The target is a 3CxxC-type domain-containing protein from leotiomyceta.

Target sequence: MAKKKTLNPTPETRKFLTFPWHHKDILKAVTPNLTCTWVRKGINDRTADREYTTHVMGNFRCINTTCSTSGWSSKKVAIQIRGYTKNGYNAVVFNQRCKECNQLGTLFLDKESYVERVSYRIQKWAGIKVEQPFYASREGLPHKQELCEGCKRGVCRQANDWA

Starting minibinder: QTEEEEDEDAFKNGKEGAQEFKAIIEQARKAGASERQLRRLRRLAYDFLYHHQGKENPALFKRILAQ

Predicted structure:
């Protein structure tokens, strides 16, 4: 048989995601305390003055049309926030893979958690006293480390602070 | 042609995101995806774009993805 990849080869989605269009919401969230600027940098950038890794929330759908999984939710989606001069910033959100078929998911990002985490971080870096967001997931870790693209890059050093 | 990995910005705006999904759907078509599978991919692509940027140009997303 010549056709081993027969039913539905799925295109790979992106391992790393940025959401520069959410800058309008970030700016609203930090106003009037500071103004900030989205800084367009690639995933391999090493020029950031500061970095912080934490988690946001989202729902994933499996892009593989032959997969029986309807999708999954995560309160532990890895995000790396970078800081630059004059309140410049960006954020990279890391995709996750489906437990059933190992294909990259399609992340439906929870905008509220993203805006909250990023705005808190850049205000803290700017020396502005803001109350730390209370929302913290005590449930569920990310999918297994091998399914998390942030863990594969070493962004999520999740030694024992998970448990 | 430079070897710099210009691999960064996944979805800079709604137009680019829609074009990327159209390319993904077309690749699946060439790989033999059924019409049902293609409709599911188009619905997923539309839901994604609407979720993240739907207020900008929802009709544009539909037009690009329907082609």
């Amino acid at each position: 048989m010549a056709k081993k990849k027969t039913l539905n080869p799925t295109p790979e989605t992106r391992k790393f995601l940025t959401f520069p269009w959410h800058h309008k919401d970030i700016l609203k969230a930090v106003t009037p305390n500071l103004t900030c600027t989205w800084v367009r940098k690639g995933i391999n950038d090493r020029t950031a003055d500061r970095e912080y890794t934490t988690h946001v929330m989202g729902n994933f759908r499996c892009i593989n049309t032959t997969c029986s999984t309807s999708g999954w939710s995560s309160k532990k989606v890895a995000i790396q926030i970078r800081g630059y001069t004059k309140n410049g910033y960006n954020a990279v959100v890391f995709n996750q893979r489906c437990k059933e078929c190992n294909q990259l998911g399609t992340l439906f990002l929870d905008k509220e958690s993203y805006v909250e985490r990023v705005s808190y971080r850049i205000q803290k870096w700017a020396g502005i006293k803001v109350e730390q967001p209370f929302y913290a997931s005590r449930e569920g870790l990310p999918h297994k480390q091998e399914l998390c693209e942030g863990c594969k890059r070493g962004v999520c050093r999740q030694a024992n602070d998970w448990a | 042609q430079t070897e710099e990995e210009e691999d960064e910005d996944a979805f800079k705006n709604g137009k680019e995101g829609a074009q990327e999904f159209k390319a993904i759907i077309e690749q699946a078509r060439k790989a033999g995806a059924s019409e049902r599978q293609l409709r599911r991919l188009r619905r997923l692509a539309y839901d994604f774009l609407y979720h993240h940027q739907g207020k900008e140009n929802p009709a544009l997303f539909k037009r690009i993805l329907a082609q």

All structures and binding outcomes here are computed predictions, with no measurements behind them.

## Mutant 1: L44F

L44F, compared with the parent sequence, is predicted to reduce affinity sharply. Leu44, on binder helix 2, nestles among target Arg61, Ile63, Thr106 and Phe108. With phenylalanine no reliable complex emerges, perhaps because the rigid ring is too bulky there.

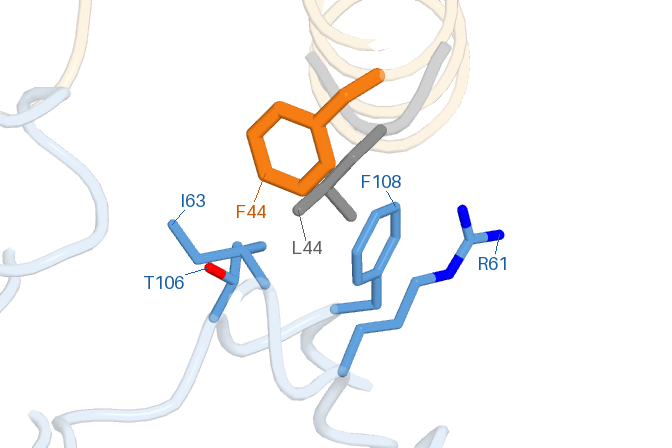
L44F, with the old side chain gray, the new one orange, and target Arg61, Ile63, Thr106 and Phe108 blue. In every panel, a dashed line is a polar contact in that particular model; the description keeps to bonds found in a majority of the models.

## Mutant 2: L44F, H51G

The L44F/H51G variant looks, in prediction, like a far worse binder than the parent sequence. Glycine removes the side chain that meets target Phe108, and the binder cannot be placed reliably. L44F does that alone, so the cost of H51G is unclear.

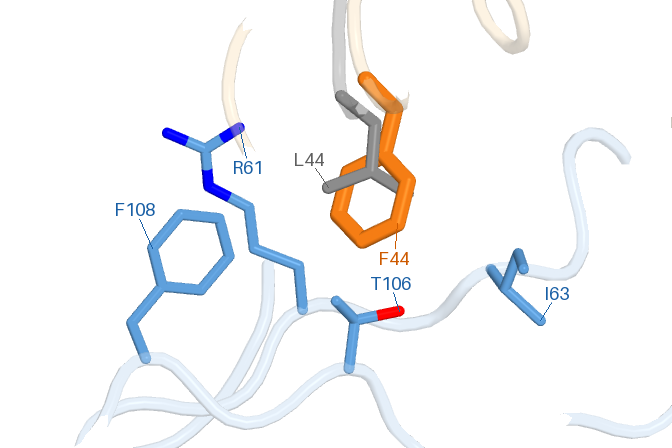
L44F, overlaid on the parent's pose, beside target Arg61, Ile63, Thr106 and Phe108.

## Mutant 3: A31Y, L44R, Q53M

With A31Y, L44R and Q53M included, the binder is expected to fall far below the parent sequence. Binder Ala31 has no steady partner, while Gln53 rests on target Trp21. A long cation replacing Leu44 beside target Arg61 is my first suspect, but there is no trustworthy pose to inspect.

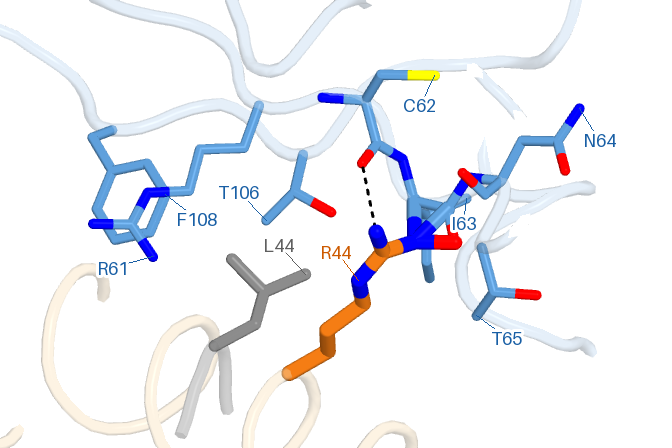
L44R near target Arg61, Ile63, Thr65, Thr106 and Phe108.

## Mutant 4: K12W, L44D, D47R

For K12W, L44D and D47R together, predicted binding is down. The binder shifts, and its new Trp12 reaches target Thr13, Arg14 and Leu17. However, Asp44 gives up nearly all of the leucine's packing, and Arg47 turns a salt bridge with target Arg61 into a meeting of like charges. These losses probably outweigh the gain.

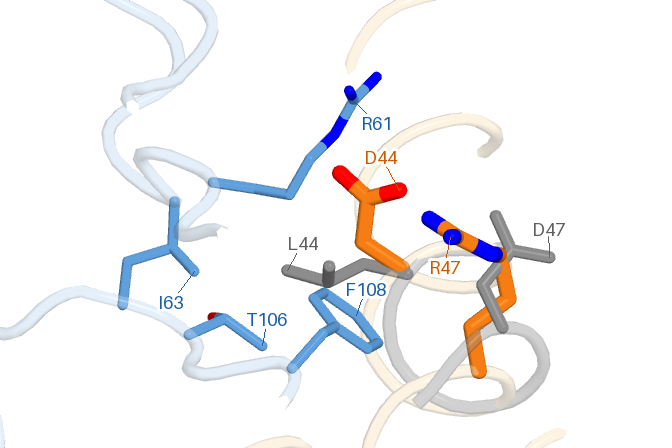
L44D and D47R beside target Arg61, Ile63, Thr106 and Phe108.

## Mutant 5: L44Y

L44Y is predicted to reduce affinity greatly relative to the parent sequence. Like phenylalanine, tyrosine leaves no convincing docking, again suggesting that the leucine's niche is too tight for a ring.

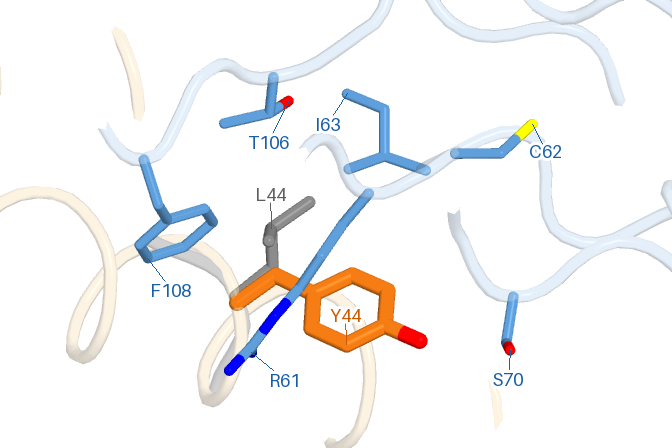
L44Y among target Arg61, Ile63, Ser70, Thr106 and Phe108.

## Mutant 6: H51V

The H51V variant models as a worse binder than the parent sequence. His51, on binder helix 2, lies against target Phe108 and hydrogen-bonds to the Leu109 backbone. Valine's shorter side chain cannot form such a bond, a plausible cause, although its pose is uncertain.

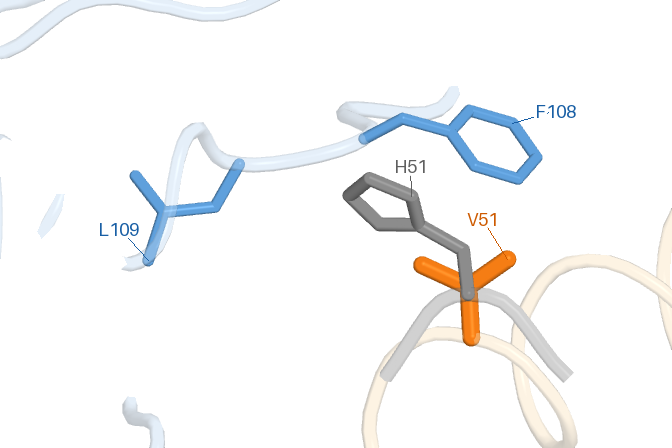
H51V beside target Phe108 and Leu109.

## Mutant 7: A28I

As long as it carries A28I, the binder is expected to underperform the parent sequence badly. Ala28, on binder helix 1, only grazes target Pro9, and the mutant finds no dependable pose. So faint a contact does not explain the loss.

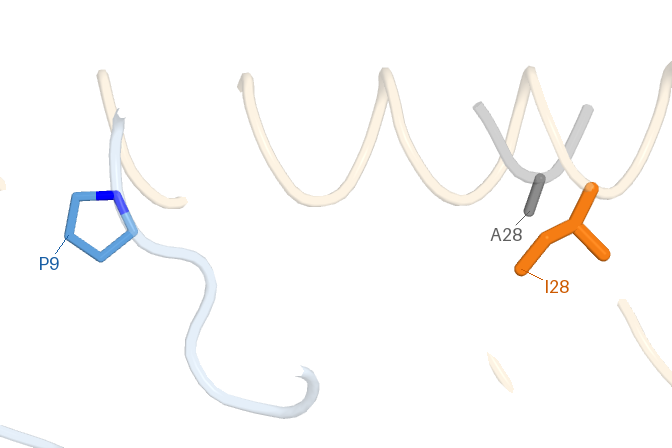
A28I beside target Pro9.

## Mutant 8: E5L, I24V, F48R

The prediction for E5L, I24V and F48R is that binding is far down. Binder Glu5 has no lasting contact, Ile24 touches target Pro11, and Phe48 covers target Thr106, Leu107 and Phe108. Putting charge on that largely nonpolar patch seems the likeliest problem, but the mutant's placement is unresolved.

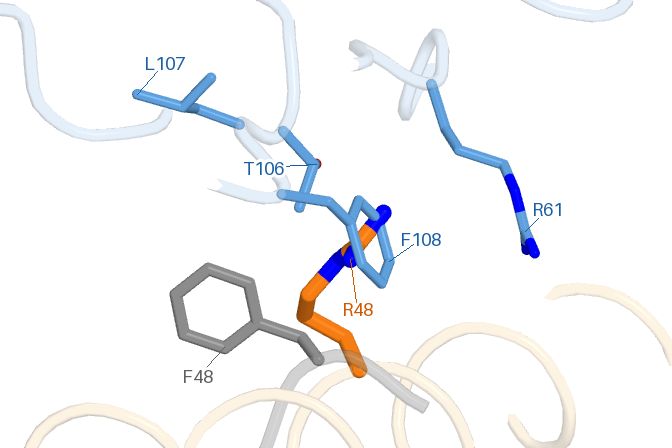
F48R, overlaid on the parent's pose, near target Arg61, Thr106, Leu107 and Phe108.

## Mutant 9: A10R, L41M, L44I

A10R, L41M and L44I together are predicted to enhance affinity over the parent sequence. Arg10 finds no steady partner. Flexible Met41 keeps target Thr65 and adds Ile63, while Ile44 retains the leucine's neighbours except Phe108. The pose shifts, bringing binder Phe21 onto Ile63 too. Fuller burial of that hydrophobic residue may help, though no mutation is isolated. All three carry forward.

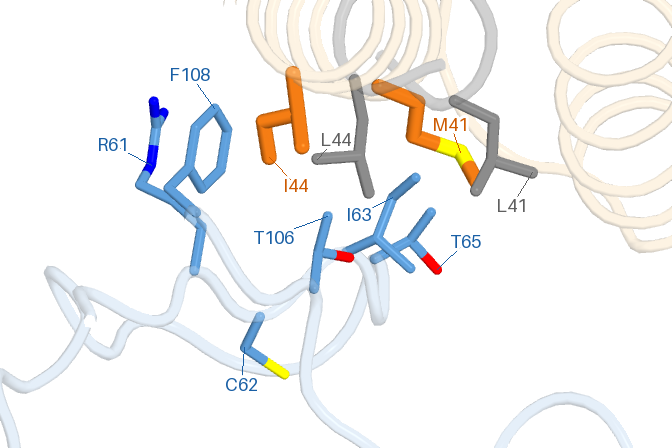
L44I and L41M against target Arg61, Ile63, Thr65, Thr106 and Phe108.

## Mutant 10: D9E

The D9E variant looks, by computation, like a far better binder than the parent sequence. Asp9, on binder helix 1, makes no steady contact, whereas glutamate, one methylene longer, forms a salt bridge with target Lys41. The binder also resettles: its Arg10 meets target Trp21, and its Glu56 pairs with target Lys111 while nearing like-charged Asp25. D9E is kept.

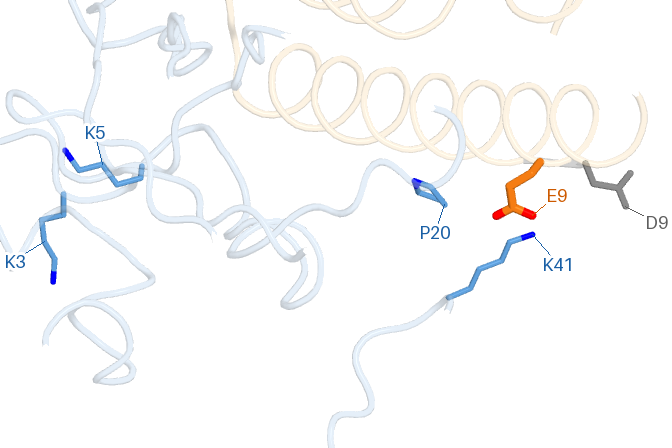
D9E near target Lys3, Lys5, Pro20 and Lys41.

## Mutant 11: Q37Y

With Q37Y included, the binder is expected to trail the parent sequence by far. Gln37, on binder helix 2, touches target Thr65 and hydrogen-bonds to its backbone. Tyrosine bonds instead to the target's Leu7 backbone in a shifted pose, apparently a poor exchange.

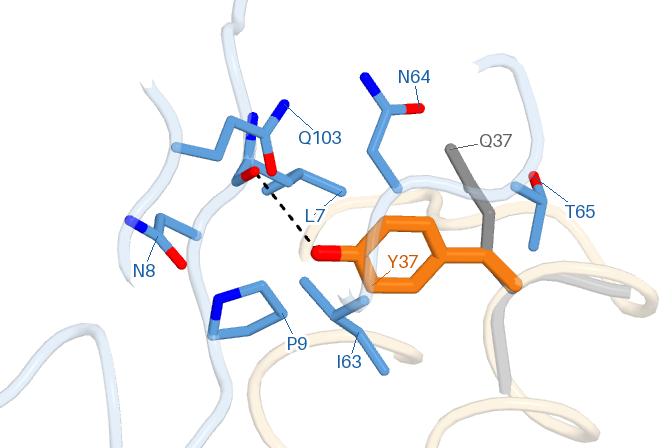
Q37Y, with the old binder overlaid on the new pose, near target Leu7, Pro9, Ile63 and Thr65.

## Mutant 12: D47E

For D47E, predicted binding is essentially flat. Either acid pairs with target Arg61 and lies against Phe108, suggesting that charge matters more here than length. Binder Arg40 also comes near like-charged Arg61. Asp47 stays.

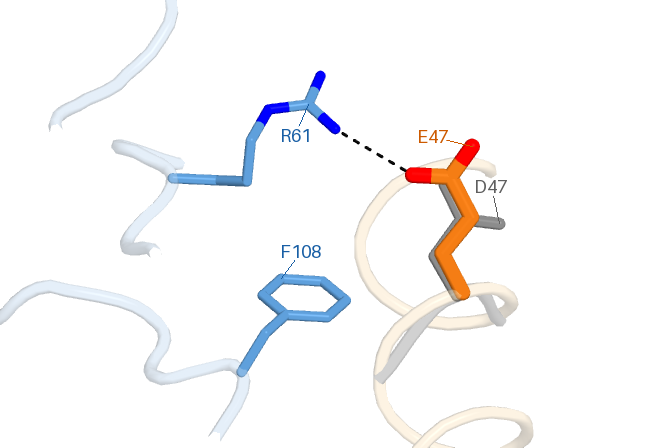
D47E beside target Arg61 and Phe108.

## Mutant 13: N13G, D47F, Q53V

N13G, D47F and Q53V, compared with the parent sequence, are predicted to reduce affinity steeply. Phe47 still touches target Phe108 but forfeits the Arg61 salt bridge. Gly13 loses most of the asparagine's contact with target Trp21 and may loosen helix 1, while Val53 drops an already faint Trp21 contact. Any of these could contribute.

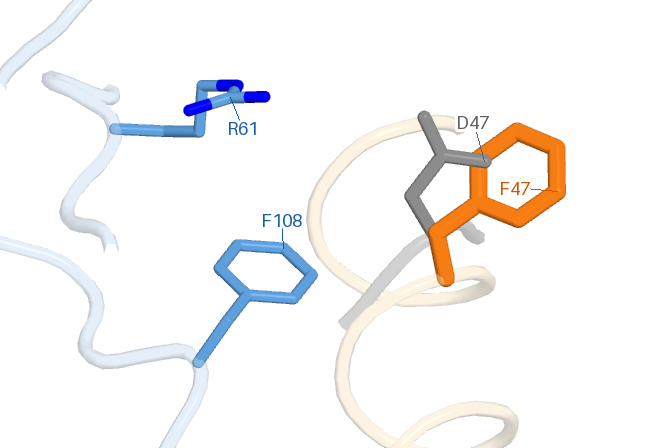
D47F beside target Arg61 and Phe108.

## Mutant 14: E3D, F21E

The E3D/F21E variant models as a far worse binder than the parent sequence. On binder helix 1, Glu3 merely brushes target Lys24, but Phe21 covers target Ile63. A carboxylate probably suits that greasy surface poorly, though no credible pose is available to check.

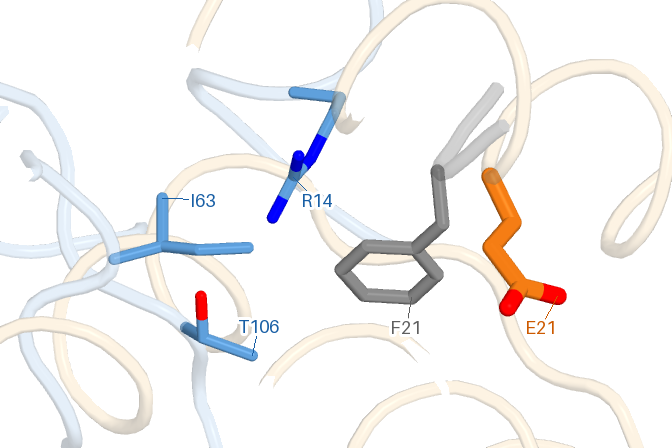
F21E, overlaid on the parent's pose, near target Arg14, Ile63 and Thr106.

## Mutant 15: E3Y

As long as E3Y is present, the binder is expected to underperform the parent sequence. Tyrosine sits more fully against target Lys24 than glutamate does, but the binder moves, and its Glu56 leaves target Asp25 and Lys111. The lost Lys111 salt bridge may outweigh the added packing.

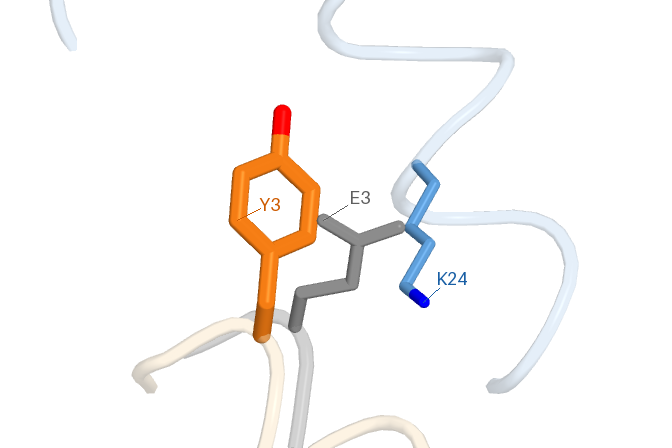
E3Y beside target Lys24.

## Mutant 16: E6L, R10A

The prediction for E6L with R10A is that binding is up. Glu6, on binder helix 1, touches only target Lys24; leucine also covers Trp21 and His23, plausibly burying more nonpolar surface. Ala10, the starting residue restored, keeps contact with Trp21, and binder Asp7 gains a salt bridge with Lys24. The mutations' effects cannot be separated, and both carry forward.

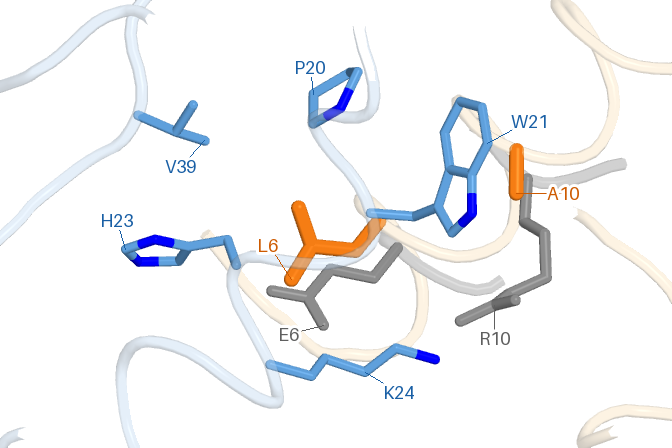
E6L and R10A near target Pro20, Trp21, His23, Lys24 and Val39.

## Mutant 17: E16K

E16K is predicted to reduce affinity greatly against the parent sequence. Glu16, on binder helix 1, only skims target Arg14, and lysine has no steady partner. Binder Ile24 and Phe48 also lose target Glu12 and Leu17, respectively. Repulsion from Arg14 is possible, but the contacts hardly explain so large a drop.

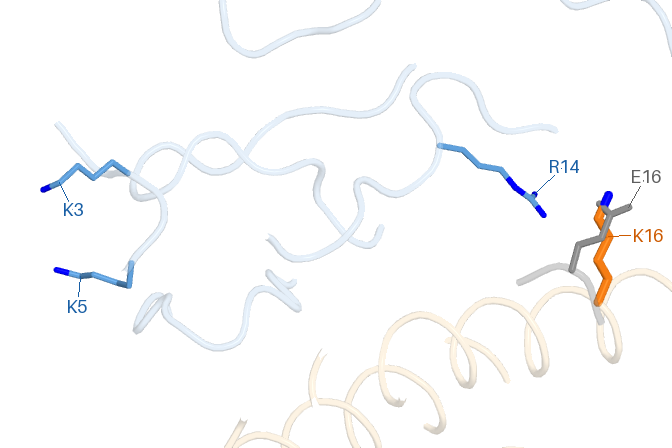
E16K near target Lys3, Lys5 and Arg14.

## Mutant 18: L6N, H51I

The L6N/H51I variant looks, in prediction, like a far worse binder than the parent sequence. Polar Asn6 abandons target Trp21 and Lys24 and scarcely reaches His23. Ile51 keeps target Phe108 but loses the hydrogen bond to the Leu109 backbone. Both losses may count, the second in keeping with H51V.

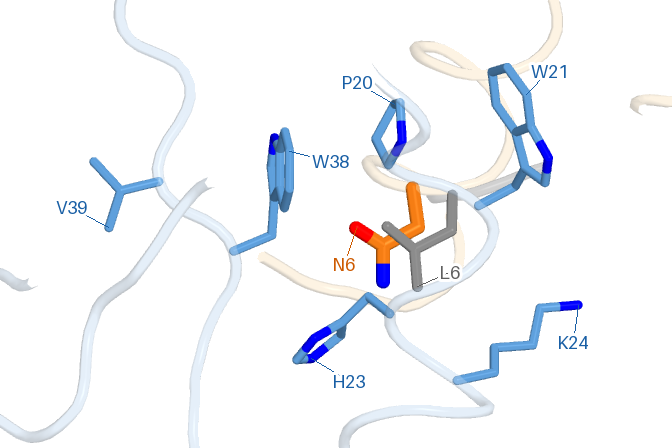
L6N near target Trp21, His23, Lys24 and Trp38.

## What the predictions favor

The best design carries E6L, D9E, L41M and L44I, and is predicted to bind far better than the start, with a confidently modelled interface.

Final sequence: QTEEELDEEAFKNGKEGAQEFKAIIEQARKAGASERQLRRMRRIAYDFLYHHQGKENPALFKRILAQ

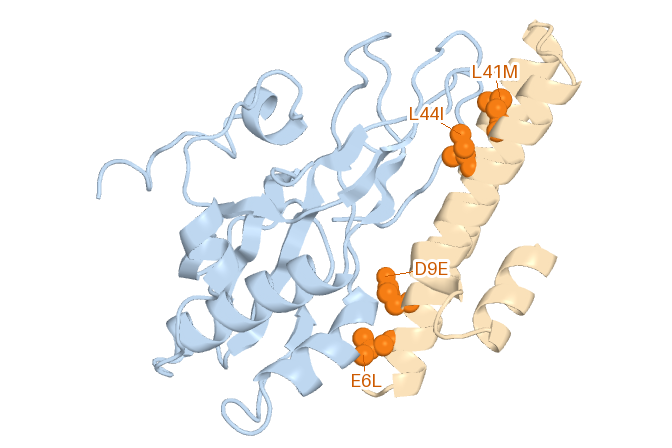
The final complex, with the target pale blue, the binder pale orange, and side chains differing from the start as orange spheres.

On binder helix 2, the predictions favor aliphatic side chains at 41 and 44 around target Ile63, and phenylalanine at 48 over target Thr106 to Phe108. Polar anchors flank this core: Gln37 and His51 bond to the target backbone, and either acid at 47 pairs with target Arg61. Binder His52, never varied, spans target Trp21 and the Leu107 to Leu109 strand.

On helix 1, they favor leucine at 6 against target Trp21, phenylalanine at 21 on target Ile63, and glutamates at 9 and 16 near target Lys41 and Arg14.

They argue against aromatics at binder positions 3, 37 and 44, extra bulk at 28, lysine at 16 and branched aliphatics at 51. Charge at 21, 44 or 48, and loss of the acid at 47, also look unfavorable, though that evidence comes only from combined mutations.